The target is an HD domain-containing protein from Pseudonocardiaceae.

Target sequence: MVIHSVDSPCRVRWKSLRLPSGVIWRSAYGEPVGELVTWAYELAREKLAVALPRRWQHVQGVAMEAVRISDVFEPHGELLIAAAVLHDIGYAPDLATTGFHSLDGARYLTASGAPERLVNLVANHSCARLEAQLRGLAAELAAYPDECTPVRDALWYCDMTMTPDGEPCSFDTRAEEIHTRYGPEHVVSQFMAQARDEIRAAVQRTKETLVPTGLDTWDH

Starting minibinder sequence: MLDDMTEEELDKFFAEKYKEIPKIDTSDFVKQIYKNFPKSSIIIKKLLILMLLDELETEIKKRQ

All structures and binding outcomes here are computed predictions, untested by experiment.

Round 1 mutates binder leucine 50 to valine, leucine 52 to glutamate, leucine 56 to phenylalanine and glutamate 57 to tryptophan, all in helix 3. Only Leu50 has a steady partner, target Tyr41. The prediction: a large impairment. No reliable binding pose emerges to show which mutation is responsible, and the starting design remains the reference.

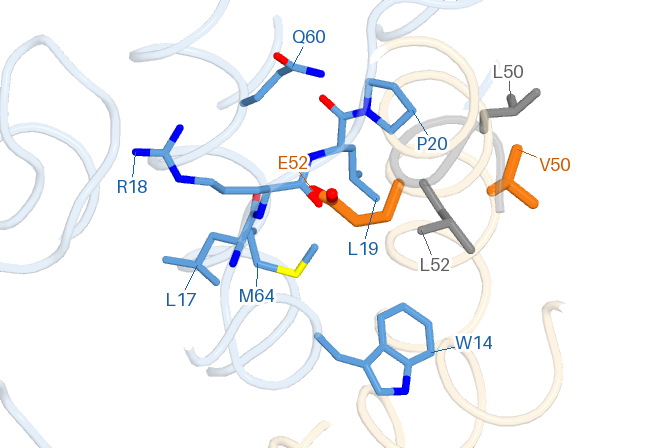
Leucine 50 to valine and leucine 52 to glutamate are overlaid on the reference pose, old side chains gray and new orange, with target residues including Leu19 and Met64 in blue. Dashes in these pictures mark polar contacts in a single prediction; only those that persist from model to model count as bonds in the text.

Round 2 changes leucine 56 to tryptophan and arginine 63 to valine, helix 3 positions without steady target contacts. Modelled binding seems about the same, so neither is kept. The binder sits differently, with Trp56 against target Leu19, Pro20, Val23 and Trp25, but reaching this nonpolar patch apparently brings no net gain.

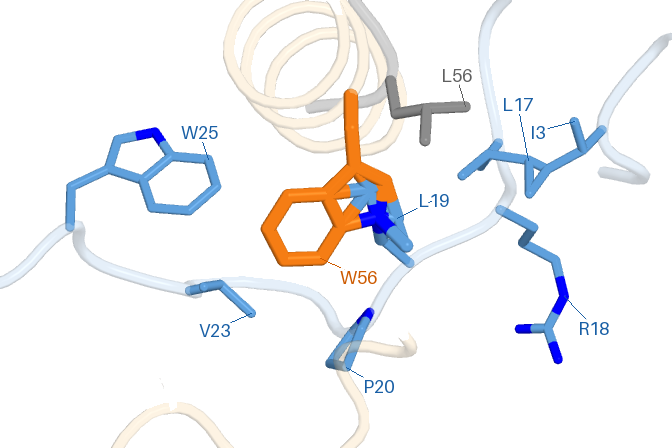
Leucine 56 to tryptophan is shown with target Leu19, Pro20, Val23 and Trp25.

Round 3 changes leucine 47 to tyrosine and methionine 51 to phenylalanine in helix 3. Both original residues lie against target Tyr41, and Met51 also meets target Gln60, Ala63 and Met64. With these mutations, recognition is expected to deteriorate sharply. The binder cannot be placed reliably, perhaps because two rigid rings fit poorly where aliphatic chains sat.

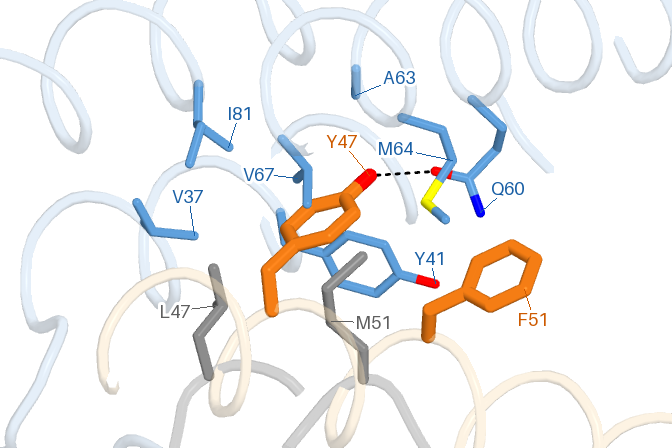
Leucine 47 to tyrosine and methionine 51 to phenylalanine appear with target Tyr41 and Met64.

Round 4 changes leucine 47 to glutamine and aspartate 54 to leucine. Both original residues touch target Tyr41; Asp54 hydrogen-bonds to it and forms a salt bridge with target Arg45. The variant's predicted binding falls far below the reference, with no dependable pose. Making a nonpolar contact polar and removing a charge pair could each be costly.

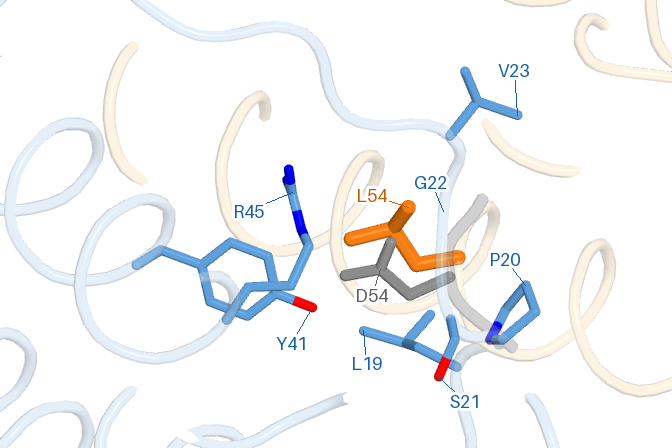
Aspartate 54 to leucine is overlaid on the reference pose with target Tyr41 and Arg45.

Round 5 changes isoleucine 33 to alanine in helix 2 and isoleucine 43 to arginine in helix 3. Ile33 has no steady partner, while Ile43 rests against target Glu35. The pair is predicted to improve binding greatly, and the variant becomes the reference. In a new pose, Ala33 meets target Met64, and Arg43 keeps the Glu35 contact while forming a salt bridge with target Glu78. Alanine may let helix 2 settle closer, and arginine suits the acidic surroundings, but their contributions cannot be separated.

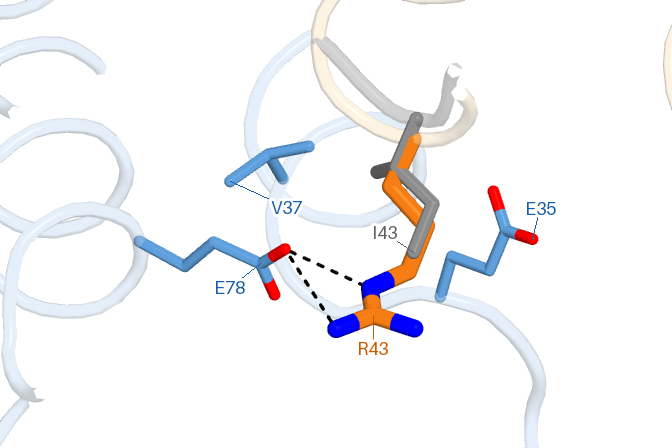
Isoleucine 43 to arginine is shown with target Glu35, Val37 and Glu78.

Round 6 changes arginine 43 to serine and lysine 46 to arginine, whose original side chains form salt bridges with target Glu78 and Glu35, respectively. The computed effect on binding is positive, and both mutations enter the reference. Ser43 gives up Glu78 and hydrogen-bonds to Glu35, while Arg46 preserves the bridge there. Polar contacts focused on Glu35 may offset the lost charge pair.

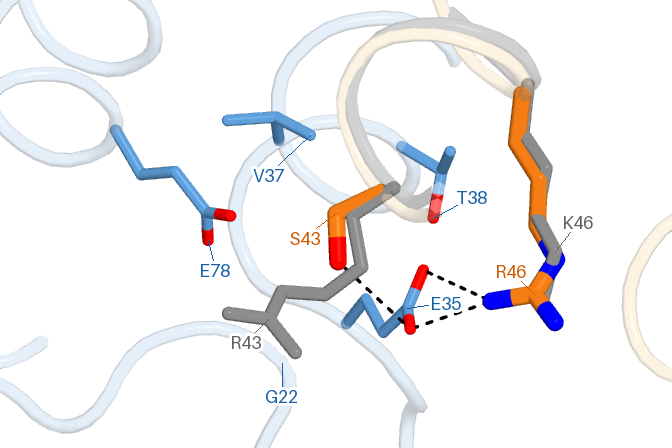
Arginine 43 to serine and lysine 46 to arginine appear with target Glu35 and Glu78.

Round 7 changes asparagine 36 to methionine, arginine 46 to lysine, leucine 47 to lysine and leucine 48 to valine. Asn36, in helix 2, touches target Val67 and Arg68, and Arg46 pairs with target Glu35. Leu47 covers target Val37 and Tyr41, and Leu48 covers target Met64 and Val67. The forecast: a severe impairment. No trustworthy pose results, plausibly because Lys47 brings a charge onto a hydrophobic surface.

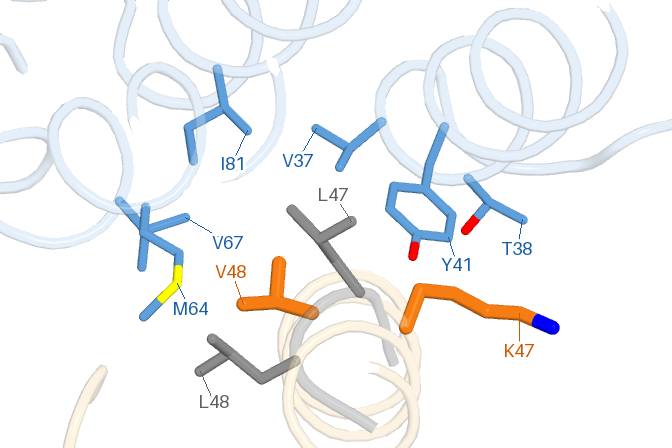
Leucine 47 to lysine and leucine 48 to valine appear with target Val37, Tyr41, Met64 and Val67.

Round 8 changes lysine 39 to asparagine, leucine 47 to phenylalanine, leucine 48 to arginine and aspartate 54 to phenylalanine. Lys39 grazes target Asp71, the leucines cover the hydrophobic patch, and Asp54 holds target Tyr41 and Arg45. The set seems to hurt modelled binding badly and leaves the binder's placement uncertain. Burying a charge at 48 and losing the salt bridge at 54 are both plausible causes.

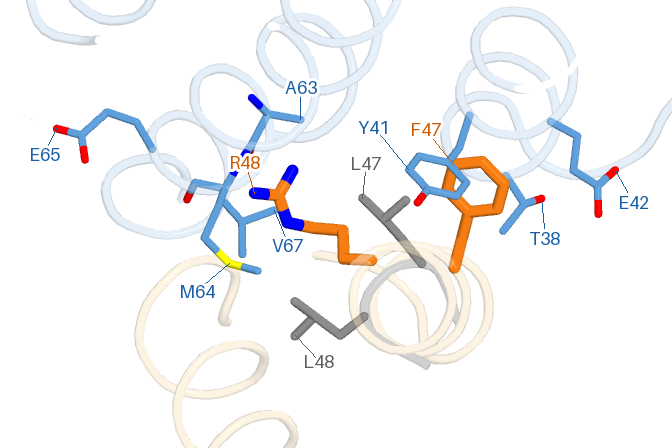
Leucine 47 to phenylalanine and leucine 48 to arginine are overlaid on the reference pose with target Tyr41, Met64 and Val67.

Round 9 changes phenylalanine 29 to tyrosine and serine 43 to arginine. Phe29, in helix 2, leans on target Gln60 and Met64, and Ser43 hydrogen-bonds to target Glu35. With both made, recognition is predicted to deteriorate greatly. Arg43 touches target Gly34 and bridges to Glu78, but Tyr29 has no steady contact. The lost ring packing may outweigh the regained salt bridge in this variant.

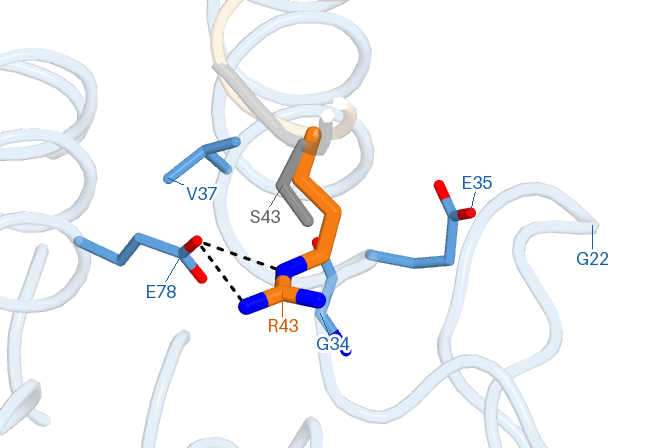
Serine 43 to arginine is shown with target Gly34, Glu35 and Glu78.

Round 10 changes phenylalanine 29 to isoleucine, leucine 47 to phenylalanine, leucine 48 to alanine and leucine 50 to phenylalanine. Together, the original residues cover target Val37, Thr38, Tyr41, Gln60, Met64 and Val67. In predicted binding, the variant trails the reference by a wide margin. The pose shifts and Phe47 extends to target Val67 and Ile81, but Ile29 disengages, Ala48 only brushes Val67, and Phe50 keeps only Tyr41. The new packing apparently cannot replace the old.

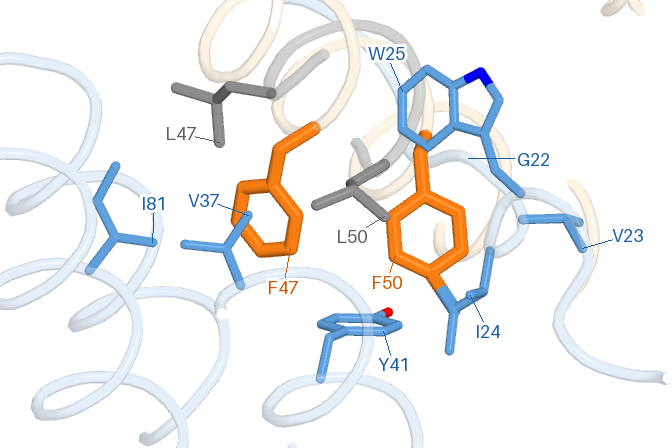
Leucine 47 to phenylalanine and leucine 50 to phenylalanine appear with target Val37, Tyr41 and Ile81, the old binder overlaid on the new pose.

Round 11 changes leucine 47 to methionine and leucine 48 to proline, at the contacts with target Val37, Tyr41, Met64 and Val67. The pair is expected to impair binding severely, and no credible pose is found. Proline probably disrupts helix 3, though methionine may also contribute.

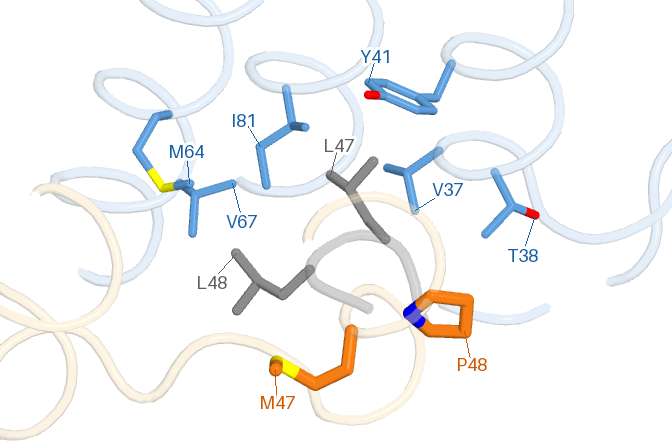
Leucine 47 to methionine and leucine 48 to proline are overlaid on the reference pose with target Tyr41, Met64 and Val67.

Round 12 changes asparagine 36 to threonine and methionine 51 to tryptophan. Asn36 meets target Val67 and Arg68, and Met51 sits among target Tyr41, Ala63 and Met64. The predicted effect is strongly negative. Trp51 touches target Tyr41, Gln60 and Met64, but the pose shifts, Thr36 only skims Arg68, and binder Phe29 and Gln32 lose Met64. The bulky indole may push helix 2 away.

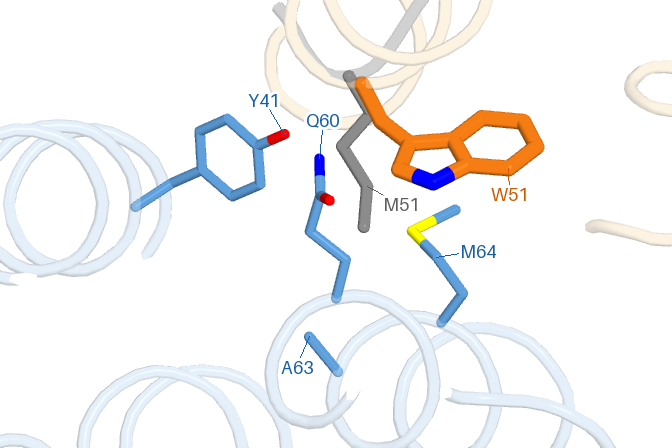
Methionine 51 to tryptophan is shown with target Tyr41, Gln60, Ala63 and Met64.

Round 13 changes alanine 33 to isoleucine and asparagine 36 to leucine. Ala33 contacts target Met64, and Asn36 contacts target Val67 and Arg68. The computed verdict: a large impairment. The binder adopts another pose in which neither new residue has a steady partner, suggesting that fit matters more than added hydrophobicity on this face of helix 2.

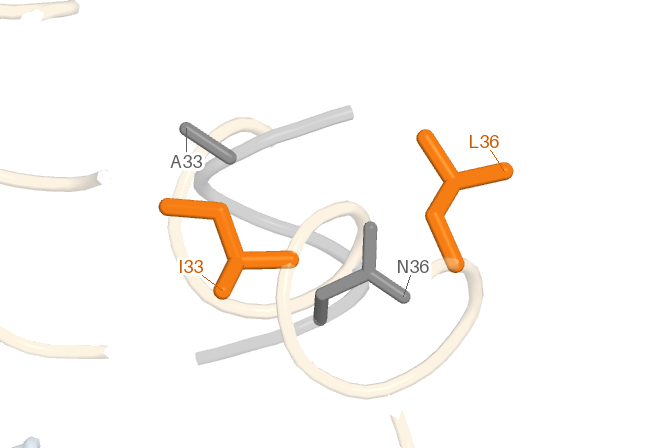
Alanine 33 to isoleucine and asparagine 36 to leucine appear with the old binder overlaid on the new pose and no target residue near enough to draw.

Round 14 changes aspartate 3 to histidine, phenylalanine 29 to tyrosine, serine 43 to arginine and threonine 58 to lysine. Asp3, in a loop, and Thr58, in helix 3, lack steady partners; Phe29 touches target Gln60 and Met64, and Ser43 bonds to target Glu35. The set seems to help modelled binding, and the variant becomes the reference. His3 hydrogen-bonds to Glu35 and Lys58 to Gln60, Tyr29 retains the ring contacts, and Arg43 bridges to target Glu78. Only His3 and Lys58 distinguish this variant from round 9, so one or both account for the reversal, perhaps by securing the ends of the interface.

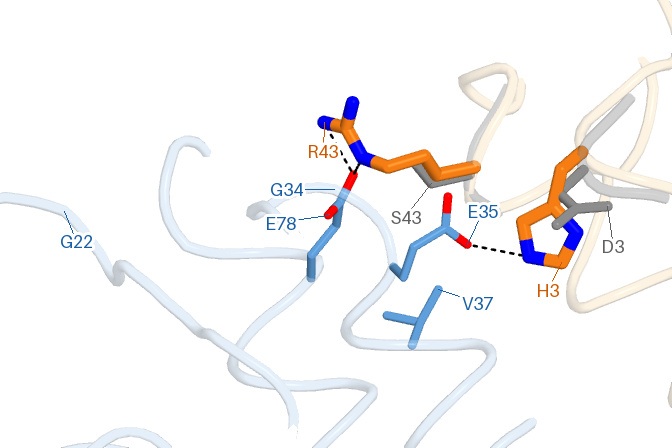
Serine 43 to arginine and aspartate 3 to histidine appear with target Gly34, Glu35 and Glu78.

Round 15 changes alanine 33 to methionine and glutamate 55 to histidine. Ala33 rests on target Met64, and Glu55 grazes target Gln60. Recognition is predicted to continue essentially unaltered, so the reference stands. Met33 only brushes Met64, His55 has no steady partner, Asn36 loses target Val67 and Lys58 loses its hydrogen bond. New packing of binder Asp28 on target Pro168, and of Arg46 on target Glu35, may compensate.

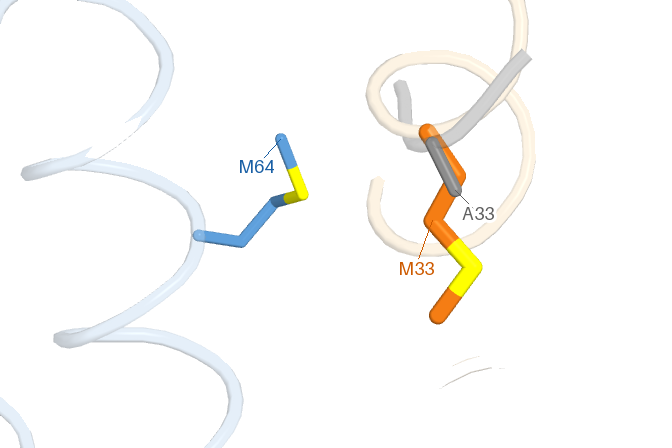
Alanine 33 to methionine is shown with target Met64.

Round 16 changes alanine 33 to isoleucine, serine 41 to asparagine, arginine 43 to serine and glutamate 55 to glutamine. Ala33 meets target Met64, Arg43 pairs with target Glu78, and Ser41 and Glu55 lightly touch target Glu78 and Gln60, respectively. The variant's predicted binding falls far short of the reference. Ser43 hydrogen-bonds to Glu78, but the other new residues lack steady contacts, and binder Tyr29, Gln32 and Asn36 each lose packing as the pose shifts. As in round 13, isoleucine may unseat helix 2; since methionine is tolerated at 33, branching near the backbone is a likelier problem than size.

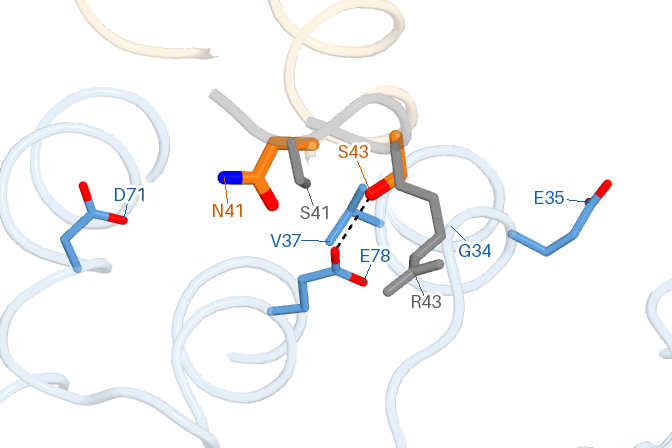
Arginine 43 to serine and serine 41 to asparagine appear with target Gly34, Asp71 and Glu78.

The best design comes from round 14 and is predicted to bind far better than the start, with a confidently modelled interface. It carries His3, Tyr29, Ala33, Arg43, Arg46 and Lys58.

Final sequence: MLHDMTEEELDKFFAEKYKEIPKIDTSDYVKQAYKNFPKSSIRIKRLLILMLLDELEKEIKKRQ

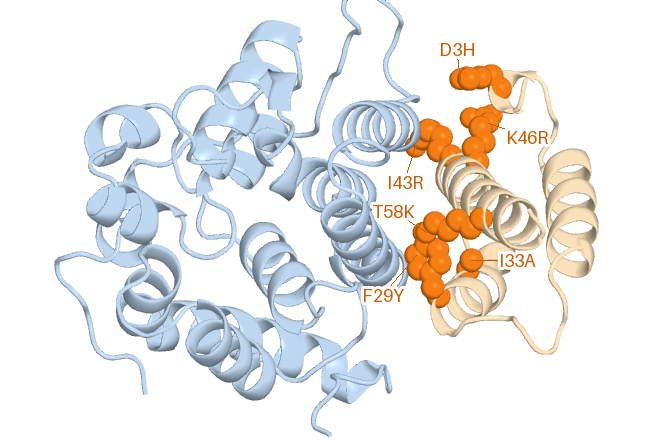
The final complex shows the target in pale blue and the binder in pale orange, with side chains that differ from the start as orange spheres.

The predictions favor an aliphatic core on binder helix 3, with Ile44, Leu47, Leu48, Leu50 and Met51 covering the target surface around Val37, Tyr41, Met64, Val67 and Ile81. Beside it, helix 2 does best with an aromatic ring at 29, Gln32 and alanine at 33 around target Met64, and with Asn36 against target Val67 and Arg68.

At the rim, they favor complementary polar groups: Asp54 for target Tyr41 and Arg45, His3 for target Glu35, Lys58 for target Gln60 and Arg43 for target Glu78. Position 43 depends on context, as arginine and serine each appear in both gains and losses.

The predictions argue against aromatic, charged or helix-breaking replacements in the helix 3 core, isoleucine at 33, and replacing Asn36 or Asp54. Every variant that alters Leu47, Leu48, Leu50 or Met51 fares far worse, though each carries several mutations, so the cost of any single one remains an inference.